# Designing a minibinder against H-NS

The target is the histone family nucleoid-structuring protein H-NS from Burkholderiales, or possibly one domain of it. The site is a helical surface, charged at one end and largely nonpolar at the other, together with the loops that follow it.

Target sequence: MSTYQALLEQKKALDQRIAEARKTEARQALATVHALIAEFGFTAQQVFPWKPAARKVPARYRDPVTGATWSGRGKPPRWINGKDRAAFEI

Starting minibinder, 88 residues: SDAIDAMNDSALIKYMPSLYAKVLLQFQEVTKPDNKAELKELLAMVEAAADSDDPKKILKKTTAMFDQFMYEYYYGGGGADDDDDDDG

The predicted pose of the binder on its target:
Amino acid sequence: MSTYQALLEQKKALDQRIAEARKTEARQALATVHALIAEFGFTAQQVFPWKPAARKVPARYRDPVTGATWSGRGKPPRWINGKDRAAFEI
Amino acid sequence: SDAIDAMNDSALIKYMPSLYAKVLLQFQEVTKPDNKAELKELLAMVEAAADSDDPKKILKKTTAMFDQFMYEYYYGGGGADDDDDDDG
Repeated sequence: MSTYQALLEQKKALDQRIAEARKTEARQALATVHALIAEFGFTAQQVFPWKPAARKVPARYRDPVTGATWSGRGKPPRWINGKDRAAFEI
Repeated sequence: SDAIDAMNDSALIKYMPSLYAKVLLQFQEVTKPDNKAELKELLAMVEAAADSDDPKKILKKTTAMFDQFMYEYYYGGGGADDDDDDDG
């Protein structure tokens, strides 16, 4: 076995050990989060005291007559209700 | 997002529990069965990313799905299109 090949095998073994360590540490971190939230009953506001920045869902449909838009969520507007939605897709 | 693509292993180890906490806290807050089921799927996806050789692809999908869920939960019931509920 050449010195070059020996170094490649050592690197491969180390890379594998790093990958396994990452997985182990991530699993432990997830378990810790679960245990803390379950034990202390934290709320979202206590851990993330400001909700994420609000943004609207991008419009998915547009009425070509009026220019009105709809996200596709909730009750359909009158201009698309009961119609083929594919005809209005942006 | 592209931010996840730039993460090294150290950043991923920090990101996964942060995302897991957000999803878990939201899971505890919601009551409707469909909402609980979706968030439970997202929790399982973060756990799968933790065990994956390629966590970034799973995490990008999970993050996008969670961001969409949170937008609908906060704004979907009062969203822009809910005002059109008066079709006669």

All structures and binding outcomes here are computed predictions, with no measured affinities behind them. Each trial mutates the template, meaning the best design so far, and is compared with it. Mutations always refer to the binder.

## Trial 1

What do M16I, V46I, D51G and D86S do together?

Prediction: The variant is less likely to bind, by the model, and is set aside. In the template, binder M16 and V46 rest against target A26 and L30, respectively, while binder D51 forms a salt bridge with target R27 and binder D86 grazes target K75. The variant cannot be placed reliably. Glycine removes the bridging charge and tends to loosen helices, making D51G a plausible culprit.

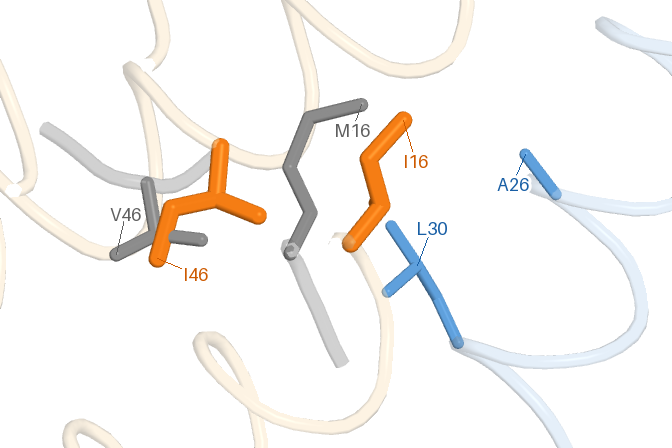
M16I and V46I near target A26 and L30, with old side chains gray, new ones orange and target residues blue. The close-ups each come from a single predicted structure, whose polar contacts are dashed; the text counts only contacts that most of the models share.

## Trial 2

How does the design fare with D51A, A80R and D87K?

Prediction: Binding becomes less likely, so the template stays. Alanine suits a helix but cannot pair with target R27. In the binder's acidic tail, A80 has no stable contact and D87 brushes target R78, which lysine might repel. Without a dependable pose, either explanation is tentative.

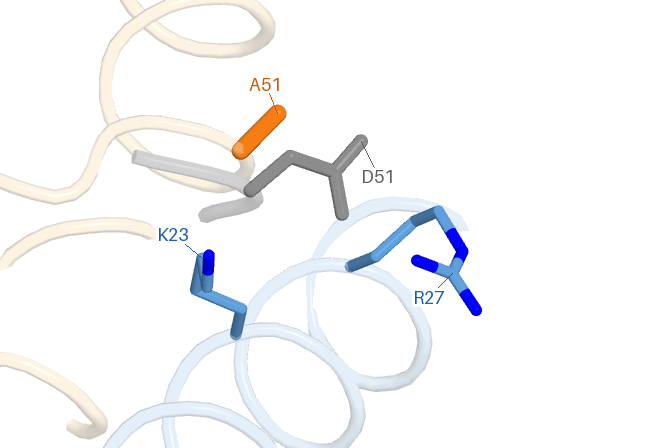
D51A beside target K23 and R27.

## Trial 3

What follows from D9E, D53H and D87E?

Prediction: The model finds binding much less likely. Template residues D9 and D53 form salt bridges with target R22 and K23, respectively. Histidine gives up the negative charge, while glutamate keeps it on a longer side chain. Both bridges may suffer, though the variant yields no trustworthy pose to check.

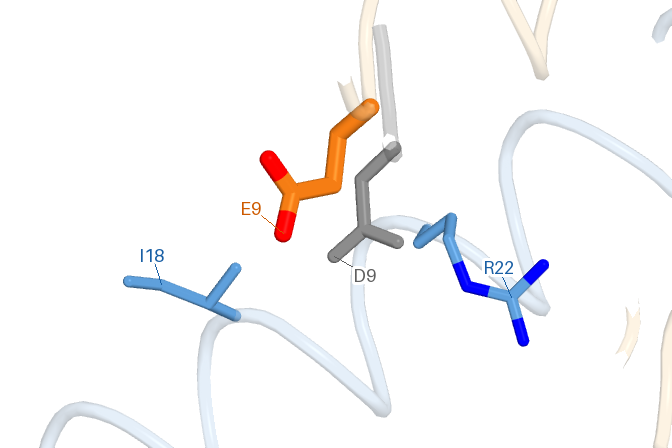
D9E with target I18 and R22.

## Trial 4

What is the effect of E29Q, Q68L and E72R?

Prediction: This design is less likely to bind, and its placement is uncertain. In the template, binder E29 skims target T43, binder Q68 lies against target V57 and R73, and binder E72 also meets that arginine. E72R could bring like charges together, but its effect is not isolated.

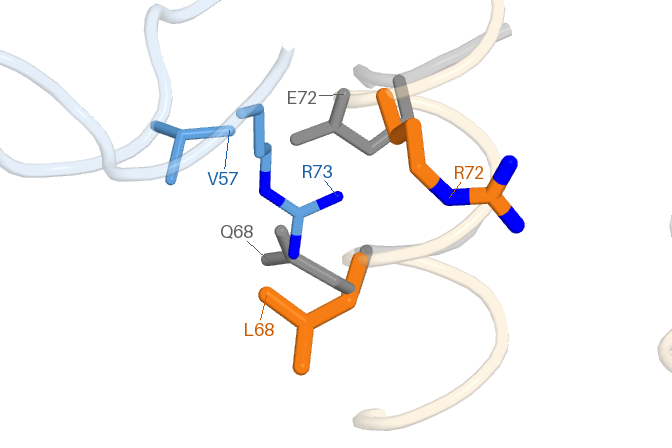
E72R and Q68L overlaid on the earlier pose, with target V57 and R73.

## Trial 5

Do P17I, A49Y and Y71W change the outlook?

Prediction: Binding is far less likely, and no reliable complex emerges. Binder P17, in helix 2, sits against target A29 and L30. Binder A49 lightly touches target R22, and binder Y71 leans on target R55 and V57. Every replacement is larger, so crowding is a reasonable guess.

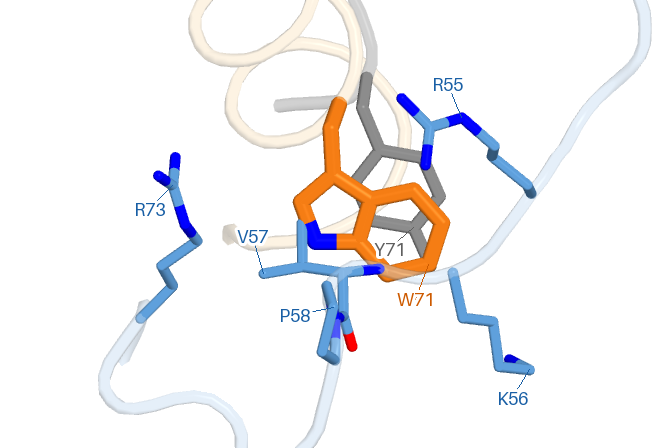
Y71W overlaid on the earlier pose, near target R55, V57 and R73.

## Trial 6

What happens with D9N and M70F?

Prediction: The pair makes binding much less likely and leaves the pose unresolved. Asparagine resembles binder D9 in shape but lacks the charge for its salt bridge to target R22. Binder M70 has no lasting target contact, so suspicion falls on the lost charge.

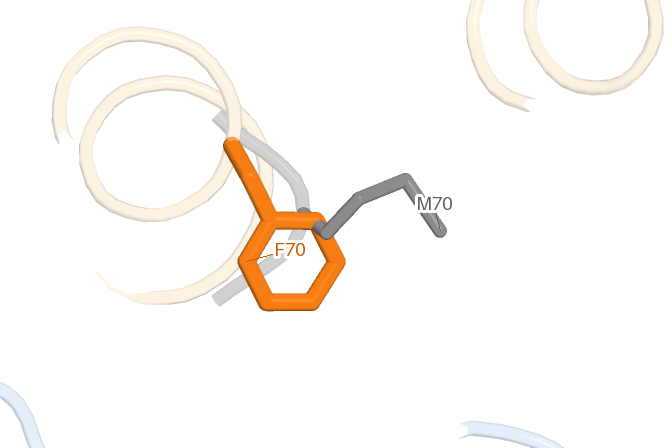
M70F overlaid on the earlier pose, with no target residue close enough to draw.

## Trial 7

How do M16Q, A21W, K22V and D51R affect binding?

Prediction: By the model, the variant is far less likely to bind, with no settled pose. In the template, binder M16 meets target A26, binder A21 grazes target V33 and I37, and binder K22 lies along target F48. Tryptophan may not fit, and valine may fall short of the ring. D51R also replaces an attraction to target R27 with a possible repulsion.

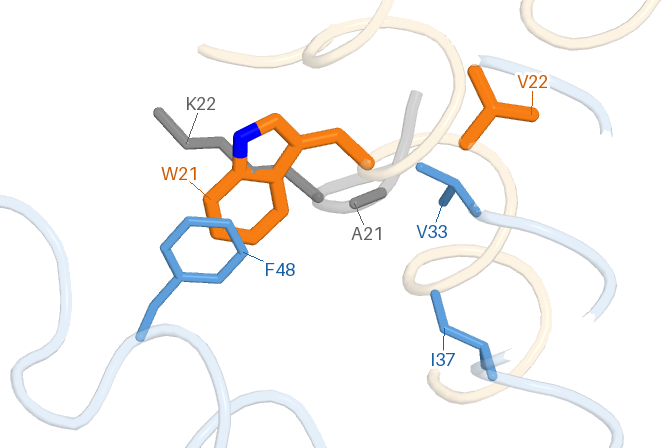
A21W and K22V overlaid on the earlier pose, with target V33, I37 and F48.

## Trial 8

What comes of pairing P17A with M70F?

Prediction: The design is more likely to bind, and both mutations enter the template. Binder A17 only brushes target A29, L30 and V33, while binder F70 has no stable contact. Binder I13 takes over from M16 in pressing against target A26.

Alanine restores the backbone hydrogen-bond donor that proline lacks, so it may steady helix 2 without the bulk of the isoleucine in trial 5. That is an inference, since the mutations arrive together.

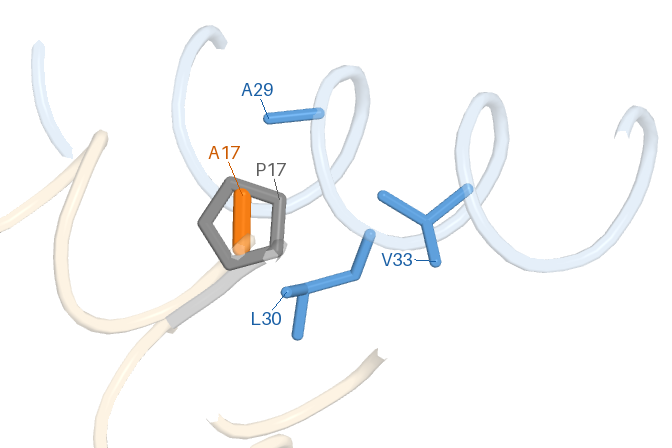
P17A facing target A29, L30 and V33.

## Trial 9

Where do L24Q, D51Y and Y75H lead?

Prediction: Binding is less likely, and the template is unchanged. Binder Q24 still meets target H34 and I37, but brings a polar amide to a partly nonpolar patch. Binder Y51 touches target R27 without the salt bridge, and binder D53 now lies near the like-charged target E20. These costs may outweigh the closer contact of binder H75 with target P52.

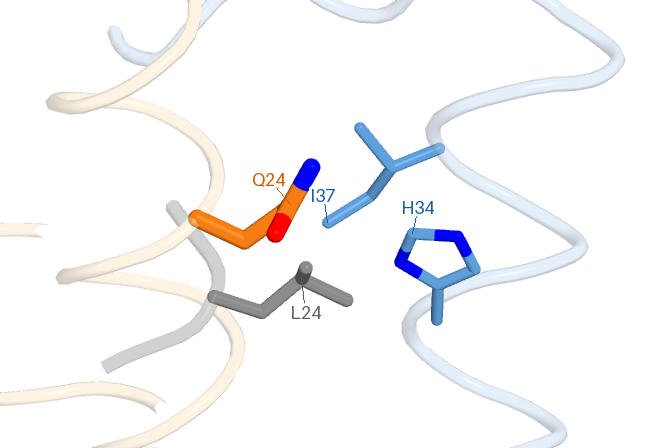
L24Q beside target H34 and I37.

## Trial 10

What do Y74N and A80R bring?

Prediction: The likelihood of binding is about the same, and neither is kept. Neither old residue has a steady contact. Binder N74 now skims target R55 and K56, binder R80 grazes target K75, and binder F70 settles against target K51. Such peripheral contacts appear to add little.

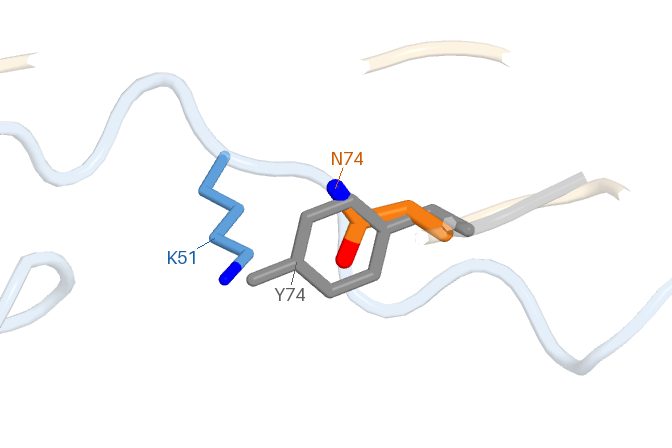
Y74N near target K51, with the old binder overlaid on the new pose.

## Trial 11

How does the template respond to K22R, K40Q, M65K and F70M?

Prediction: The variant is about as likely to bind, so the template stands. At binder position 22, arginine lies against target F48 as lysine does, suggesting that either long side chain serves. Binder positions 40 and 65 remain without steady contacts. The restored binder M70 meets target W50, with no net benefit for the set.

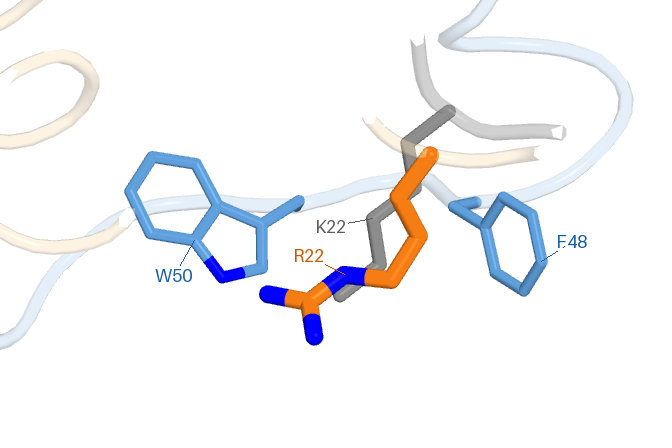
Binder mutation K22R with target F48 and W50.

## Trial 12

What results from A50V and G79A?

Prediction: The model sees little change, and neither is carried forward. In helix 3, binder A50 contacts target A26, whereas valine also reaches target R27 and L30. Binder V46 loses its hold on that leucine, so the packing may simply be redistributed. Binder position 79 has no stable contact either way.

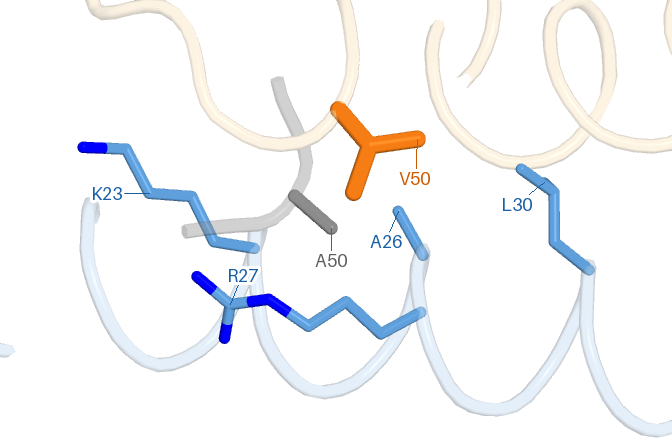
A50V among target K23, A26, R27 and L30.

## Trial 13

What if A50V comes with F70M and E72D?

Prediction: Binding is again about as likely, and the template is retained. Binder V50 repeats its trade with V46 at target L30, and binder M70 meets target W50. Binder position 72 loses its faint touch on target S71 and R73, while binder D84 gains a salt bridge to target K75. New contacts evidently do not guarantee a better prediction.

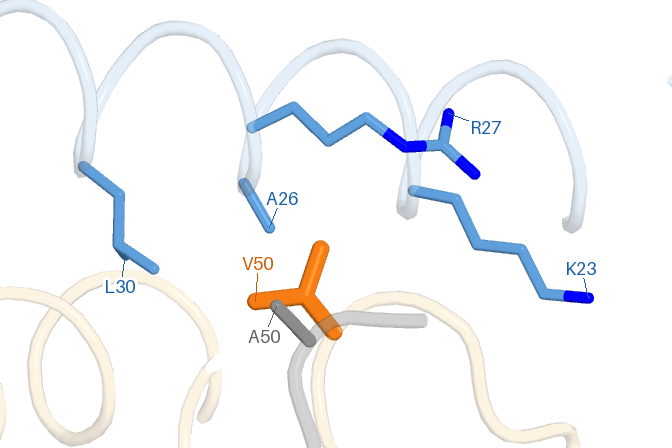
A50V with target K23, A26, R27 and L30.

## Trial 14

What is the outcome of S18T, K22R and Q28N?

Prediction: Binding becomes more likely, and all three join the template. Binder S18 only grazes target F48, but threonine, with its added methyl group, rests against the ring. The binder's new R22 keeps contact with that ring too. Binder N28 brushes target I37 and loses glutamine's light touch on target F42. Since K22R belongs to a neutral set in trial 11, better coverage by threonine is a plausible but unproven explanation.

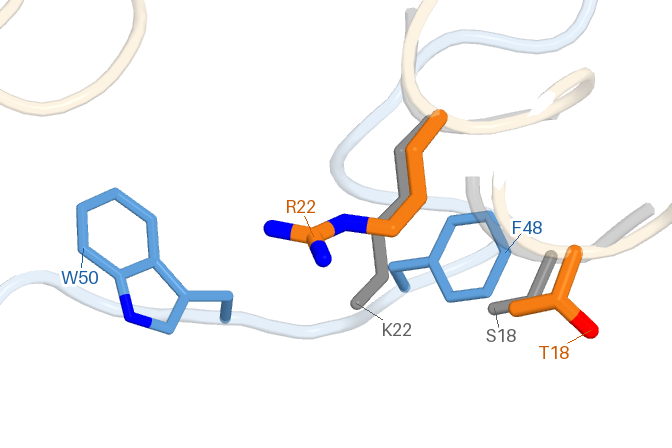
Binder mutations K22R and S18T near target F48 and W50.

## Trial 15

How do T31K, A50V, D51E and D54E play out?

Prediction: By the model, this design is more likely to bind, and it becomes the template. Binder E51 preserves the salt bridge to target R27 and adds a backbone hydrogen bond with target K23. Binder V50 again spans target A26, R27 and L30 as binder V46 loses contact. Binder positions 31 and 54 have no steady partners.

The pose also shifts, and binder Y75 exchanges contact with target P52 for a hydrogen bond to the backbone of target K51. Earlier sets containing A50V are neutral, so the longer acid or the combination may be responsible.

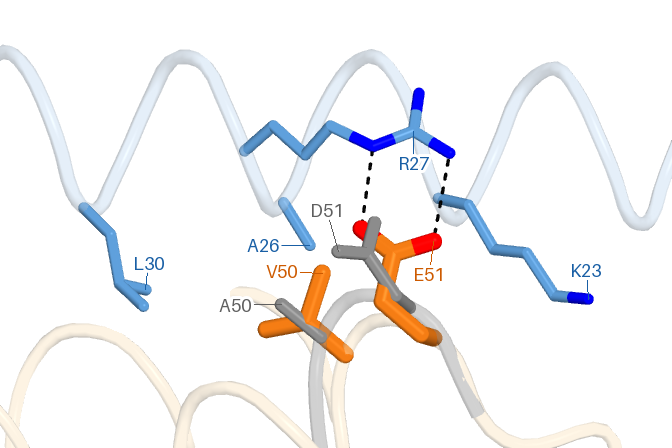
A50V and D51E facing target K23, A26, R27 and L30.

## Trial 16

What do A17L, Y20F and V50I do?

Prediction: They make binding far less likely, with no dependable pose. Template residues A17, Y20 and V50 all border target L30, so leucine and isoleucine may overfill the space. This fits the result with P17I, although loss of the tyrosine hydroxyl could also matter.

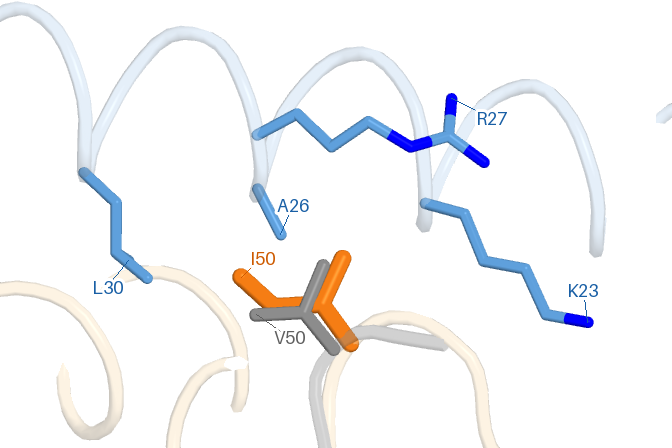
V50I overlaid on the earlier pose, with target K23, A26, R27 and L30.

## Trial 17

How does a variant with L24F, P55L and D85A compare?

Prediction: It is much less likely to bind, and the model cannot place it securely. Binder L24 fits against target H34 and I37, where a rigid ring may be too large. Binder P55 only skims target R22 but may shape the start of helix 4. Binder D85 has no regular contact to lose.

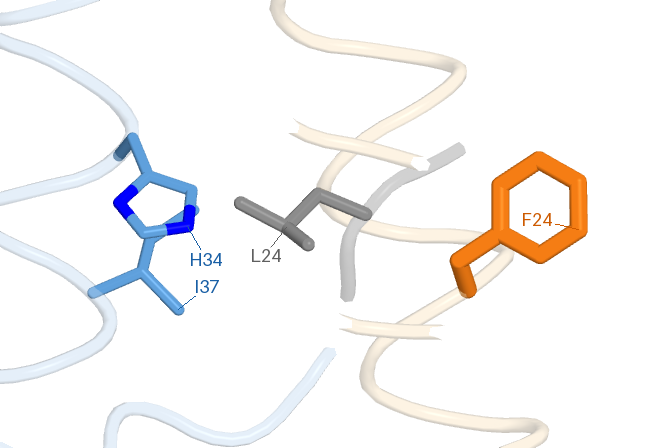
L24F overlaid on the earlier pose, beside target H34 and I37.

## Trial 18

What happens under I13T, Y20V and E47S?

Prediction: The likelihood of binding falls sharply, and the pose is uncertain. Binder I13 covers target R22, E25 and A26, binder Y20 covers target L30 and V33, and binder E47 brushes target L30. Smaller replacements probably leave this helical face poorly covered.

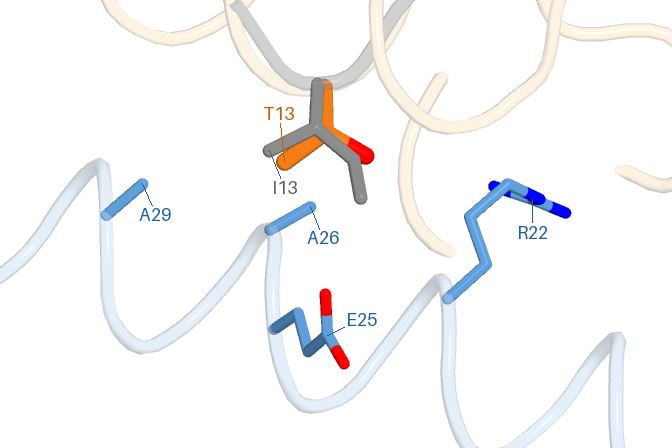
I13T overlaid on the earlier pose, with target R22, E25, A26 and A29.

## Trial 19

What is the effect of M16Y, E47Y and S52K?

Prediction: The model rates binding as far less likely, so the template stays. Binder Y16 and Y47 make firmer contact with target A26 and L30, respectively, and binder Y20 gains a hydrogen bond to target H34. However, S52K loses the backbone hydrogen bond with target R22, and binder V50 parts from target R27. The binder's loop geometry may matter more than the added packing, though the contacts do not clearly explain so large a drop.

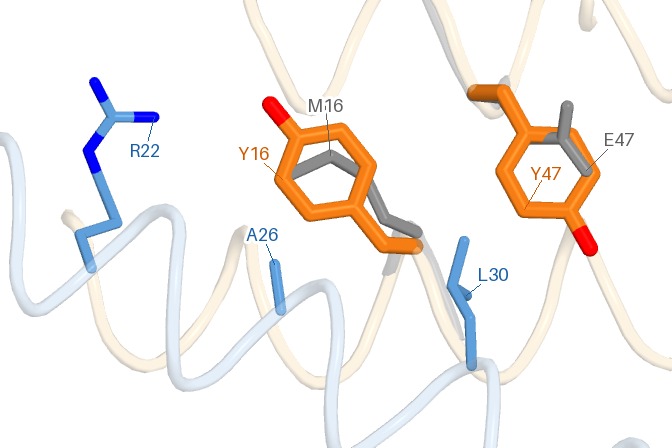
M16Y and E47Y near target R22, A26 and L30, with the old binder overlaid on the new pose.

## The best design

The template from trial 15 is the best overall. By the model, it is far more likely to bind than the start, and its interface is confidently predicted. It carries P17A, S18T, K22R, Q28N, T31K, A50V, D51E, D54E and M70F.

Final sequence: SDAIDAMNDSALIKYMATLYARVLLQFNEVKKPDNKAELKELLAMVEAAVESDEPKKILKKTTAMFDQFFYEYYYGGGGADDDDDDDG

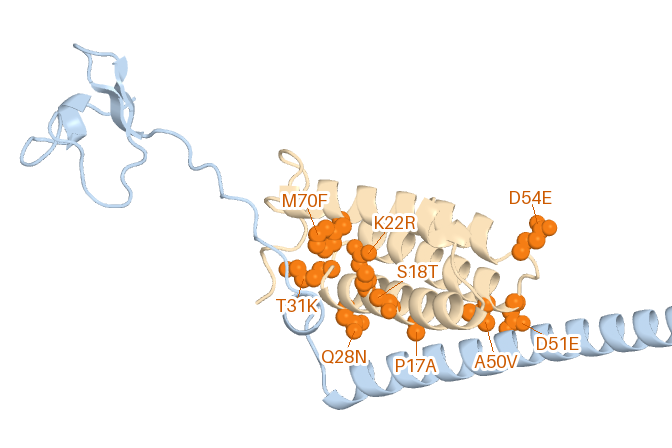
The final complex, with the target pale blue, the binder pale orange and side chains that differ from the start as orange spheres.

## What this target wants

The predictions favor acidic side chains at binder positions 9, 53 and 51, paired with target R22, K23 and R27, respectively. Binder S52 supports this region with a backbone hydrogen bond.

Along the target helix, they favor closely fitted, largely nonpolar side chains at binder I13, Y20, L24 and V50, with a small alanine at 17. Binder L25, never mutated, reaches target I37, F42, V47 and F48, while binder T18, A21 and R22 also cover the F48 ring. At the edge, the aromatic binder residues F70 and Y74 meet target W50, although earlier variants replacing them change little.

The predictions disfavor sets that remove or reverse the bridging charges, add bulk at binder positions 17, 21 or 24, make 24 polar, or shrink 13 and 20. Because every trial combines mutations, these preferences for individual positions remain inferences.